Substitutions in a helical minibinder against a TNase-like protein

The site on this TNase-like domain-containing protein from Alphaproteobacteria posed a problem of mixed chemistry. Aliphatic and aromatic side chains lay among charged groups and exposed backbone, so a binder had to cover nonpolar surface while accommodating the polar atoms beside it. All structures and outcomes described here were predictions from a structural model and were not verified by experiment.

Target sequence: MQSRIEPTNKRNFFQKFLILLYFGFISINCVRANPITLEGLASAIDGDTIIINNYKIRLNGVSAPELSEEGGNEAKQAMQKILENKTIKCSLSGRKSYERYIGVCWIGAIDVGALIIMQGFARDCFRYSGGRYRALEPGPARYLPLPRYCLARTRRTN

Starting binder sequence: MELSDEERERLSELMLEVLAEAKRVAEKKGIDKVEKYNKIIEEIMSAFDNEESARERLAYLERLRQ

Here is the predicted structure of the unmutated complex.
């Protein structure tokens, strides 16, 4: 009766070795995954949120008034005009916020967030934009409300 | 013929700088009405009406920055 004990030990050693190589390879490939992109006709939900192919996309670093606030309907209408009859391309960060994806969107190479901000209907949300749109804000946009979550992170020292 | 993702990102960054400079110049001339910013935006957008033209304009803008 032939024993199988010896192959079992060598098999476990090689199996662990192969698993380590396999996981190392997979981990490297997973780190390099590309962001999801979308392209199509879009509609405005409000001044900083749009919809393409049933995907709700919150424009990263852009803060428009809520629909219930003064200026909210105007910002939505401005966004709708920006999007109207245009092919919109968006890059999604993979983050979600309240059933919305976070992303950046373009008409060709023109940043949609830049357009709505330069038109005076939204503000740069520094915490998430890093200041990307700050230089584009016209003077009148400074009077739009800016949510506290858009402010730079407070100091970490006591 | 299509812009690569990298070319689109680079052109987008340059376009942010162009828009900011156009705004700065308009403000220096006393133009502070949103409607006049919209006209500037429309002129810039019309200059980039397709990806082939956008690639040519990207090369032009990069030369101007240097």
């Amino acid at each position: 009766m032939q024993s199988r004990i010896e192959p079992t030990n060598k098999r476990n050693f090689f199996q662990k070795f192969l698993i380590l190589l396999y996981f190392g390879f997979i981990s490297i490939n997973c780190v390099r995954a590309n962001p999801i992109t979308l392209e199509g006709l879009a509609s405005a939900i409000d001044g900083d949120t749009i919809i393409i192919n049933n995907y709700k996309i919150r424009l990263n670093g852009v803060s428009a008034p809520e629909l219930s606030e003064e200026g909210g309907n105007e910002a939505k209408q401005a966004m709708q005009k920006i999007l109207e009859n245009k092919t919109i391309k968006c890059s999604l960060s993979g983050r979600k916020s309240y059933e919305r994806y976070i992303g950046v969107c373009w008409i060709g190479a023109i940043d949609v967030g830049a357009l709505i901000i330069m038109q005076g209907f939204a503000r740069d949300c520094f915490r998430y934009s890093g200041g990307r749109y700050r230089a584009l804000e016209p003077g009148p946009a400074r009077y739009l409300p800016l949510p506290r979550y858009c402010l730079a992170r407070t100091r970490r020292t006591n | 013929m299509e812009l690569s993702d990298e070319e689109r990102e680079r052109l987008s960054e340059l376009m942010l700088e162009v828009l900011a400079e156009a705004k700065r110049v308009a403000e220096k001339k006393g133009i502070d009405k949103v409607e006049k910013y919209n006209k500037i935006i429309e002129e810039i957008m019309s200059a980039f009406d397709n990806e082939e033209s956008a690639r040519e304009r990207l090369a032009y803008l990069e030369r101007l920055r240097q």

The 66-residue binder presented its first two helices to the target. Helix 1 ran from the target's Lys89 and Trp106, past a loop containing Ala109 and Ile110, to the region of Arg132 and Leu136. Helix 2 lay against the target's Ile107, Ile110, Leu115, Met118 and Gln119. Each mutant was built on and compared with the running best, initially the starting design.

1. Glu13Ala/Lys33Ile was read as a probable gain in affinity. In helix 1, Ala13 gave up the glutamate's salt bridge to target Arg132, while in helix 2, Ile33 grazed target Pro138 where lysine had made no steady contact. Binder Lys23 also lost a hydrogen bond to the backbone of target Ala135. These contacts did not explain the gain, but the salt bridge appeared dispensable. The mutant became the running best.

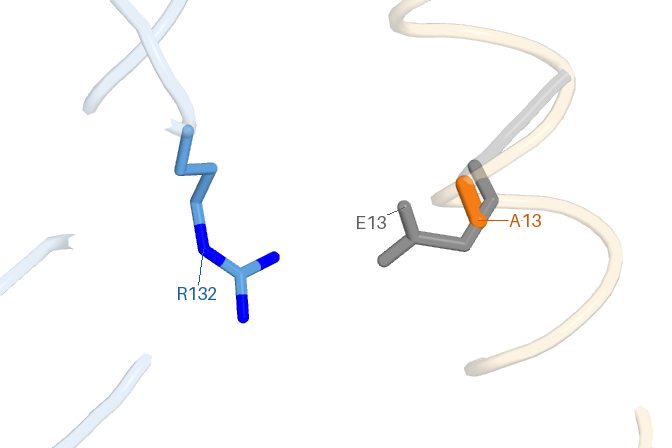
Glu13Ala near target Arg132, with the old side chain gray, the new one orange and target residues blue. Dashes in these pictures mark polar contacts in a single prediction; only those that persist from model to model count as bonds in the text.

2. The predicted affinity of Ile33Tyr/Tyr37Val/Met45Glu sank below the running best. The pose shifted, and Tyr33 took up the packing on target Met118 and hydrogen bond to the target's Leu136 backbone that Tyr37 had made. Val37 kept only Met118. Glu45 still touched target Ile107 but lost Ile110, and placing a carboxylate against this hydrophobic patch was a plausible cost.

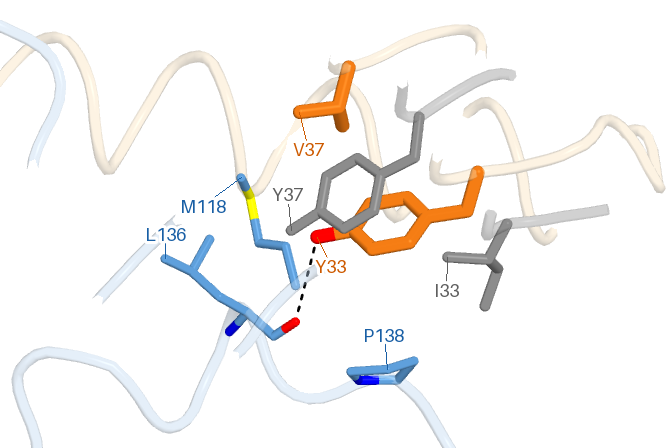
Tyr37Val and Ile33Tyr with target Met118, Leu136 and Pro138.

3. For this binder, Asp5Glu/Met15Asn was predicted to hinder binding severely. Both positions lay in helix 1. The longer Glu5 rested on target Thr37, which aspartate had only brushed. Met15 had packed against target Ile110, whereas Asn15 scarcely reached Ala109 or Ile110, perhaps giving up nonpolar contact without finding a polar partner in this model. New contacts from binder Ser12 to target Arg132 and binder Ile44 to target Ile110 evidently did not compensate.

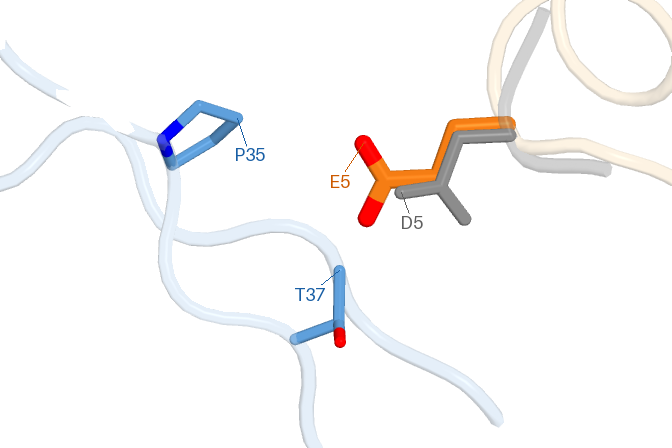
Asp5Glu with target Pro35 and Thr37.

4. Introducing Asp5Leu/Glu6Phe/Tyr37Phe lowered predicted binding. Leu5 moved from the edge of target Thr37 onto Pro35 and Trp106, and binder Ser12 stopped packing on that tryptophan. Phe6, like the glutamate before it, found no steady partner and probably left an aromatic ring exposed. Phe37 retained target Met118 but lacked the hydroxyl to bond with the Leu136 backbone. Any of these changes could have contributed.

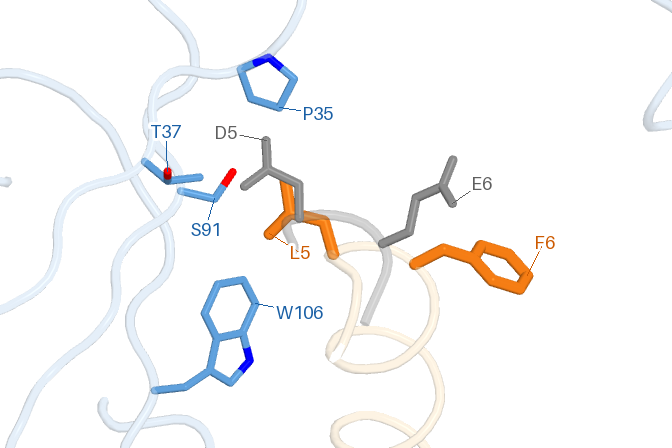
Asp5Leu and Glu6Phe with target Pro35, Thr37, Ser91 and Trp106, the old binder superposed on the new pose.

5. Asp5Glu/Tyr37Met amounted to a likely loss in affinity. In a shifted pose, Glu5 lay on target Pro35, and Met37 kept target Met118 without the hydrogen bond to Leu136. Binder Met15 came off target Ile110, although binder Ser12 and Lys23 gained hydrogen bonds to target Arg132 and the Ala135 backbone, respectively. Added polar contacts thus did not guarantee a better prediction.

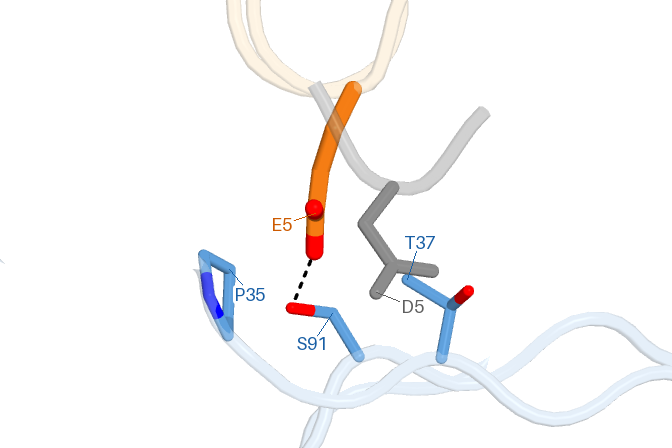
Asp5Glu with target Pro35, Thr37 and Ser91, the old binder overlaid on the new pose.

6. The modelled affinity of Leu11Tyr/Ile44Tyr stayed about level with the running best. Tyr44, in helix 2, packed on target Ile110, which isoleucine had only skimmed, and hydrogen-bonded to the backbone of target Ala109. However, Tyr11 in helix 1 lost most of the leucine's contact with Ala109, and binder Met15 left Ile110. Gains and losses around this loop may have cancelled, and the pair was not kept.

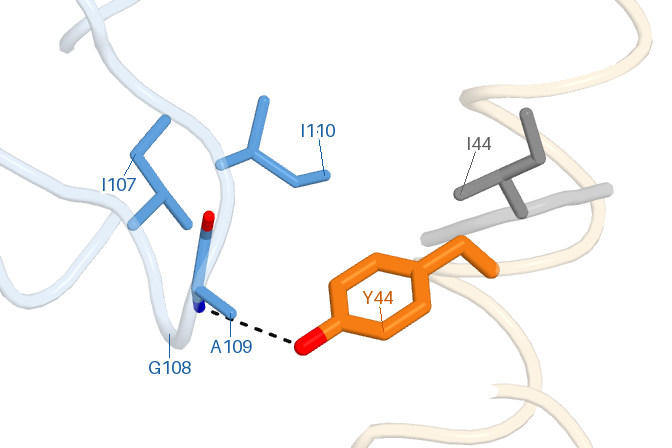
Ile44Tyr beside target Ile107, Gly108, Ala109 and Ile110.

7. Arg8Trp/Leu16Val was expected to impair binding greatly. In helix 1, Arg8 had lain against target Lys89 and Trp106, despite sharing the lysine's charge, and Leu16 had packed on target Arg132. The mutant could not be placed reliably on the target, so its contacts offered no explanation.

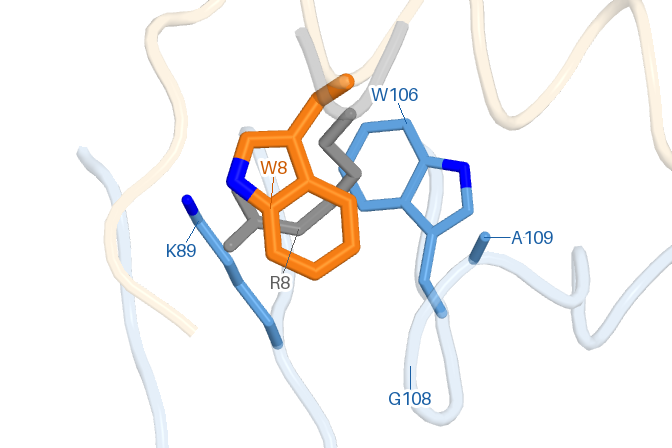
Arg8Trp with target Lys89, Trp106, Gly108 and Ala109.

8. Introducing Leu16Val/Ile33Leu sharply reduced computed binding. Val16 touched target Leu136 instead of Arg132, Leu33 lost the faint contact with target Pro138, and binder Met15 slipped off target Ile110. Valine is shorter than leucine and less favorable in a helix, so it may have been unable to hold the same position against the arginine, although it was not tested alone.

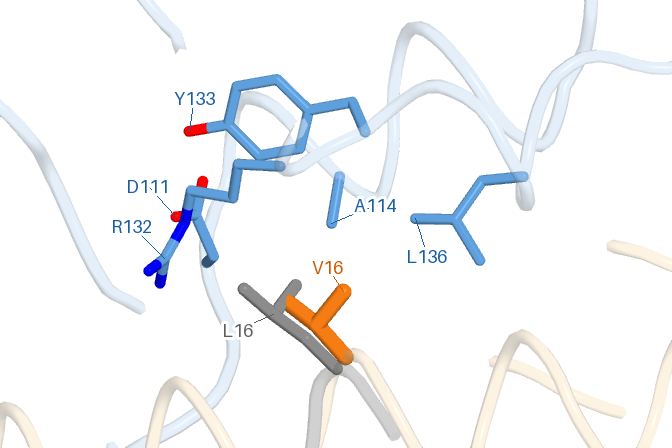
Leu16Val with target Asp111, Ala114, Arg132, Tyr133 and Leu136.

9. Ser12Phe/Leu16Val/Lys23Tyr was judged a probable loss in affinity. Phe12 exchanged the serine's hydrogen bond to target Trp106 for broad packing on Trp106, Asp111, Ala114, Arg132, Tyr133 and Leu136. Val16 again moved from target Arg132 to Leu136. Tyr23 traded target Leu136 and the Glu137 backbone for Pro138 and the Gly139 backbone. The pose shifted and binder Arg8 no longer packed on target Lys89, suggesting that the larger rings displaced helix 1. All three mutants containing Val16 had fared worse.

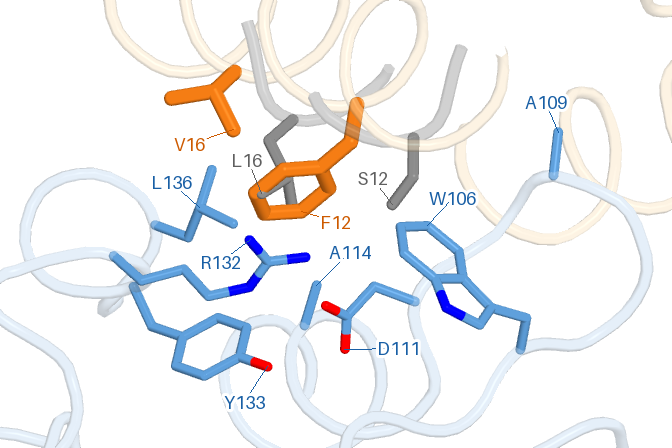
Ser12Phe and Leu16Val with target Trp106, Ala109, Asp111, Ala114, Arg132, Tyr133 and Leu136.

10. The predicted affinity of Glu42Asp/Phe48Glu/Glu62Arg rose above the running best. These positions, in helix 2, the following loop and helix 3, made no steady target contact before or after substitution, so interface contacts did not account for the result. Replacing a loop phenylalanine with a charged residue might have favored the binder's own fold. All three substitutions were carried forward.

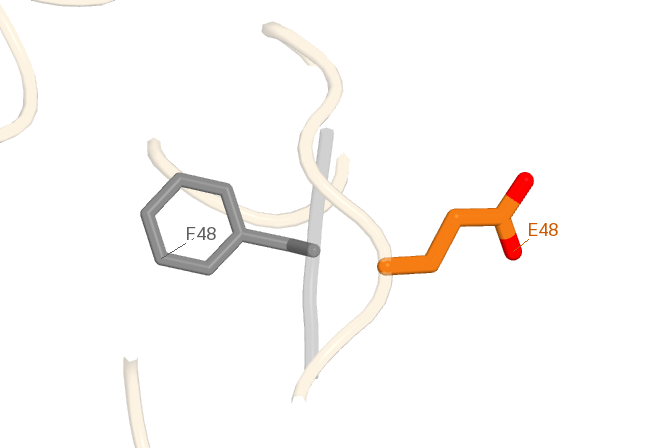
Phe48Glu, with no target residue close enough to be drawn.

11. For this binder, Ser12Asp/Leu19Phe/Ile41Leu was predicted to be highly detrimental. Ser12 had packed on and hydrogen-bonded to target Trp106, while Leu19 and Ile41 had rested on Met118 and Leu115 of a target helix. No dependable pose emerged for the mutant. A new charge beside the tryptophan or altered shapes in the hydrophobic center could have been responsible, but these effects could not be separated.

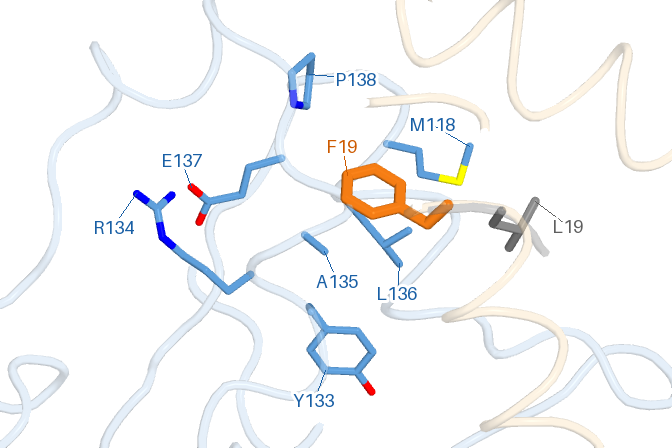
Leu19Phe with target Met118 and Tyr133 through Pro138, the mutant superposed on the earlier pose.

12. Introducing Met15Asn/Tyr37Met raised predicted binding substantially. The pose shifted, and Asn15 replaced the methionine's packing on target Ile110 with a hydrogen bond to the backbone of target Ala109. Binder Ile41 now covered Ile110, and binder Arg8 reached Ala109. Tyr37 had by this stage packed on target Met118 and Pro138 without its earlier hydrogen bond, and the flexible Met37 settled against Met118 and Leu136. Each substitution had previously fared worse alongside Asp5Glu, so their effects probably depended on context, with the asparagine's amide here finding a partner. The pair entered the running best.

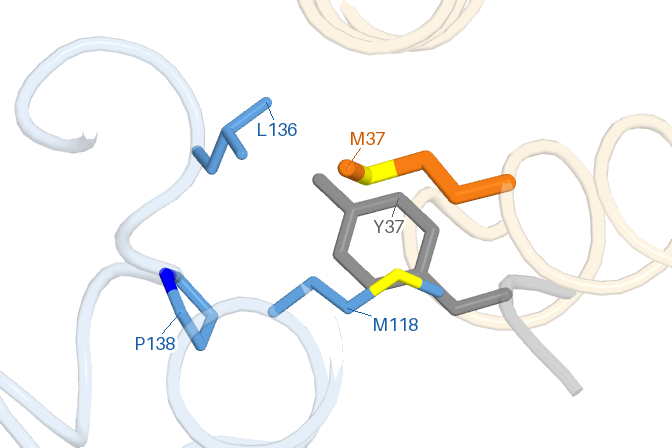
Tyr37Met with target Met118, Leu136 and Pro138.

13. The assessment of Asp5Glu/Asn50Pro was a likely drop in affinity. Glu5 brushed target Pro35 and Ser91 rather than Thr37 and Lys89, taking its negative charge away from the lysine. Pro50, like the asparagine, made no steady target contact but may have constrained the loop after helix 2, and binder Ile44 lost its packing on target Ile110. Glu5 had now appeared in three poorer mutants, always with another substitution.

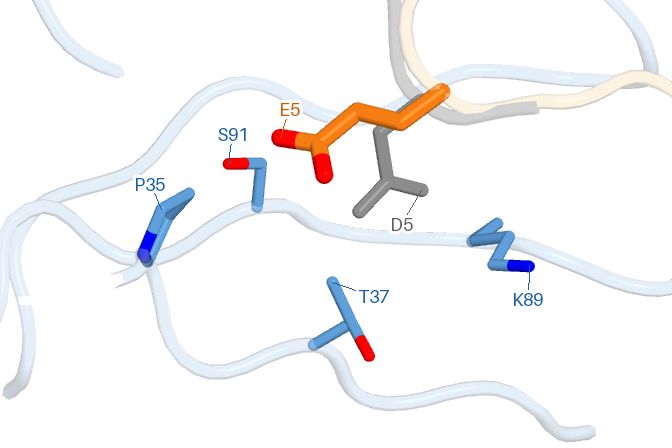
Asp5Glu with target Pro35, Thr37, Lys89 and Ser91.

14. The computed affinity of Lys28Arg/Ile44Val fell far below the running best. Position 28, in helix 1, had no steady target contact with either side chain. Val44 still packed on target Ile110, but neighboring binder Met45 no longer did. Removing one methyl group may have loosened the hydrophobic cluster there, though so small a change did not fully explain the size of the loss.

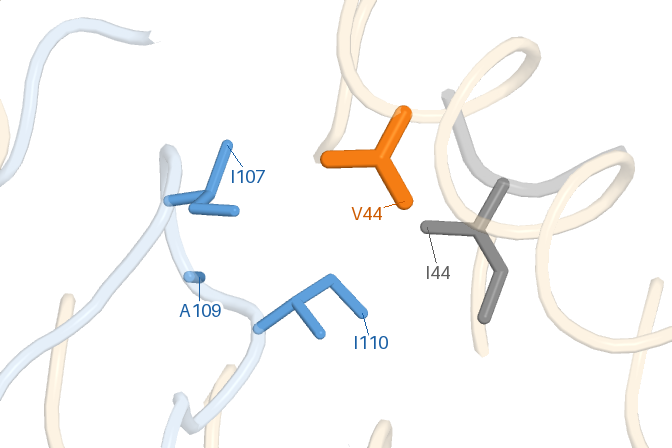
Ile44Val with target Ile107, Ala109 and Ile110.

15. Leu3Met/Asn50Pro was predicted to weaken binding markedly. Near the binder's N terminus, Met3 packed on target Ala109, which leucine had hardly reached, and binder Asn15 added contact with target Ile110. Pro50 remained away from the target. The contacts did not explain the loss, but a second poorer mutant containing Pro50 pointed to an indirect effect through the loop.

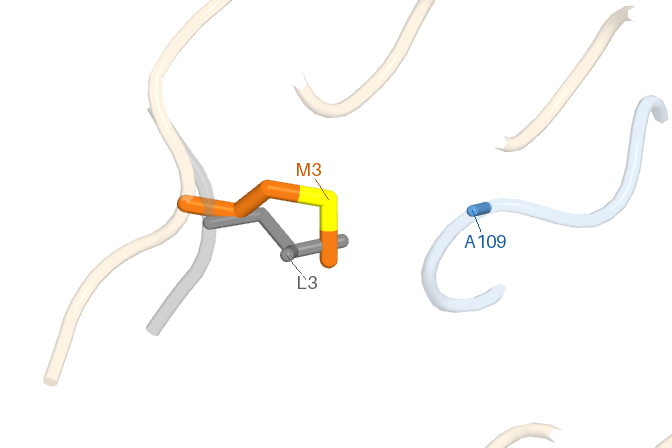
Leu3Met beside target Ala109.

16. Introducing Leu3Met/Ile40Val increased expected binding. Met3 again packed on target Ala109, while position 40 in helix 2 made no steady target contact as either residue. Binder Lys23 gained packing on target Ala135 and Glu137, although it also approached the like-charged Arg142. Fuller coverage of Ala109 may have helped, and the contrast with the preceding mutant cast further suspicion on Pro50. Both substitutions were retained.

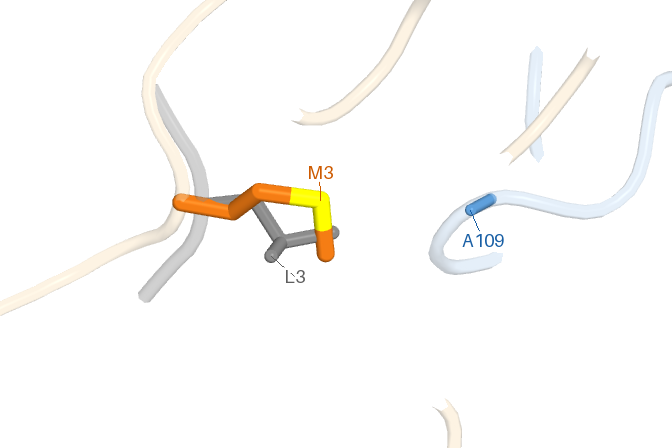
Leu3Met and target Ala109.

17. Arg8Trp/Asn15Leu/Met37Phe was read as a large probable loss in affinity. Trp8 kept the arginine's packing on target Lys89, Trp106 and Ala109 and removed its charge repulsion with Lys89, but lost the hydrogen bond to the Gly108 backbone. Leu15 touched target Ala109 but could not bond to its backbone. Phe37 stayed on target Met118 while turning from Leu136 toward Leu115 and Gln119. Binder Met3 also left target Ala109, and binder Asp5 lost a salt bridge to target Lys89. Nonpolar bulk appeared to be a poor replacement for polar contacts along this loop.

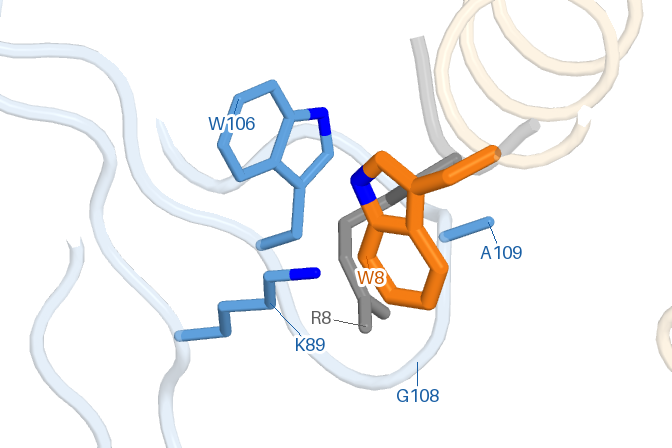
Arg8Trp alongside target Lys89, Trp106, Gly108 and Ala109.

The best design overall was mutant 16, which carried Leu3Met/Glu13Ala/Met15Asn/Lys33Ile/Tyr37Met/Ile40Val/Glu42Asp/Phe48Glu/Glu62Arg. Its interface was modelled with confidence, and it was predicted to bind far better than the starting design.

Final binder sequence: MEMSDEERERLSALNLEVLAEAKRVAEKKGIDIVEKMNKVIDEIMSAEDNEESARERLAYLRRLRQ

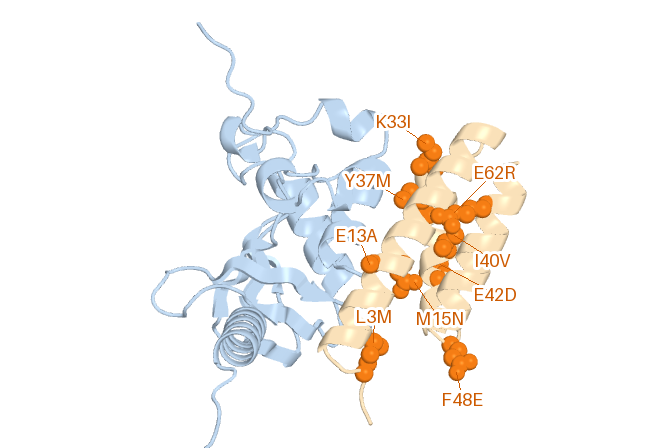
The final complex, with the target pale blue, the binder pale orange and side chains differing from the start shown as orange spheres.

The predictions favored aliphatic side chains across the center of this site: binder Leu19, Met37 and Ile41 on target Met118, and binder Ile41, Ile44 and Met45 around target Ile110. Binder Leu16 packed on target Arg132 and Tyr133, while binder Met3 and Leu11 covered target Ala109. Beside this packing, they favored polar groups with defined partners, namely binder Arg8 and Asn15 at the target's Gly108 and Ala109 backbone, a small Ser12 at target Trp106, and Asp5 at target Lys89. Binder Lys23 covered the far edge at target Ala135 to Glu137, and a salt bridge from position 13 seemed unnecessary.

Because every substitution was tested in combination, the features to avoid remained inferences. The predictions disfavored mutants with valine at binder position 16 or 44, glutamate at 5 or 45, tryptophan at 8, a bulky or charged residue at 12, phenylalanine at 19 or 37, or proline at 50.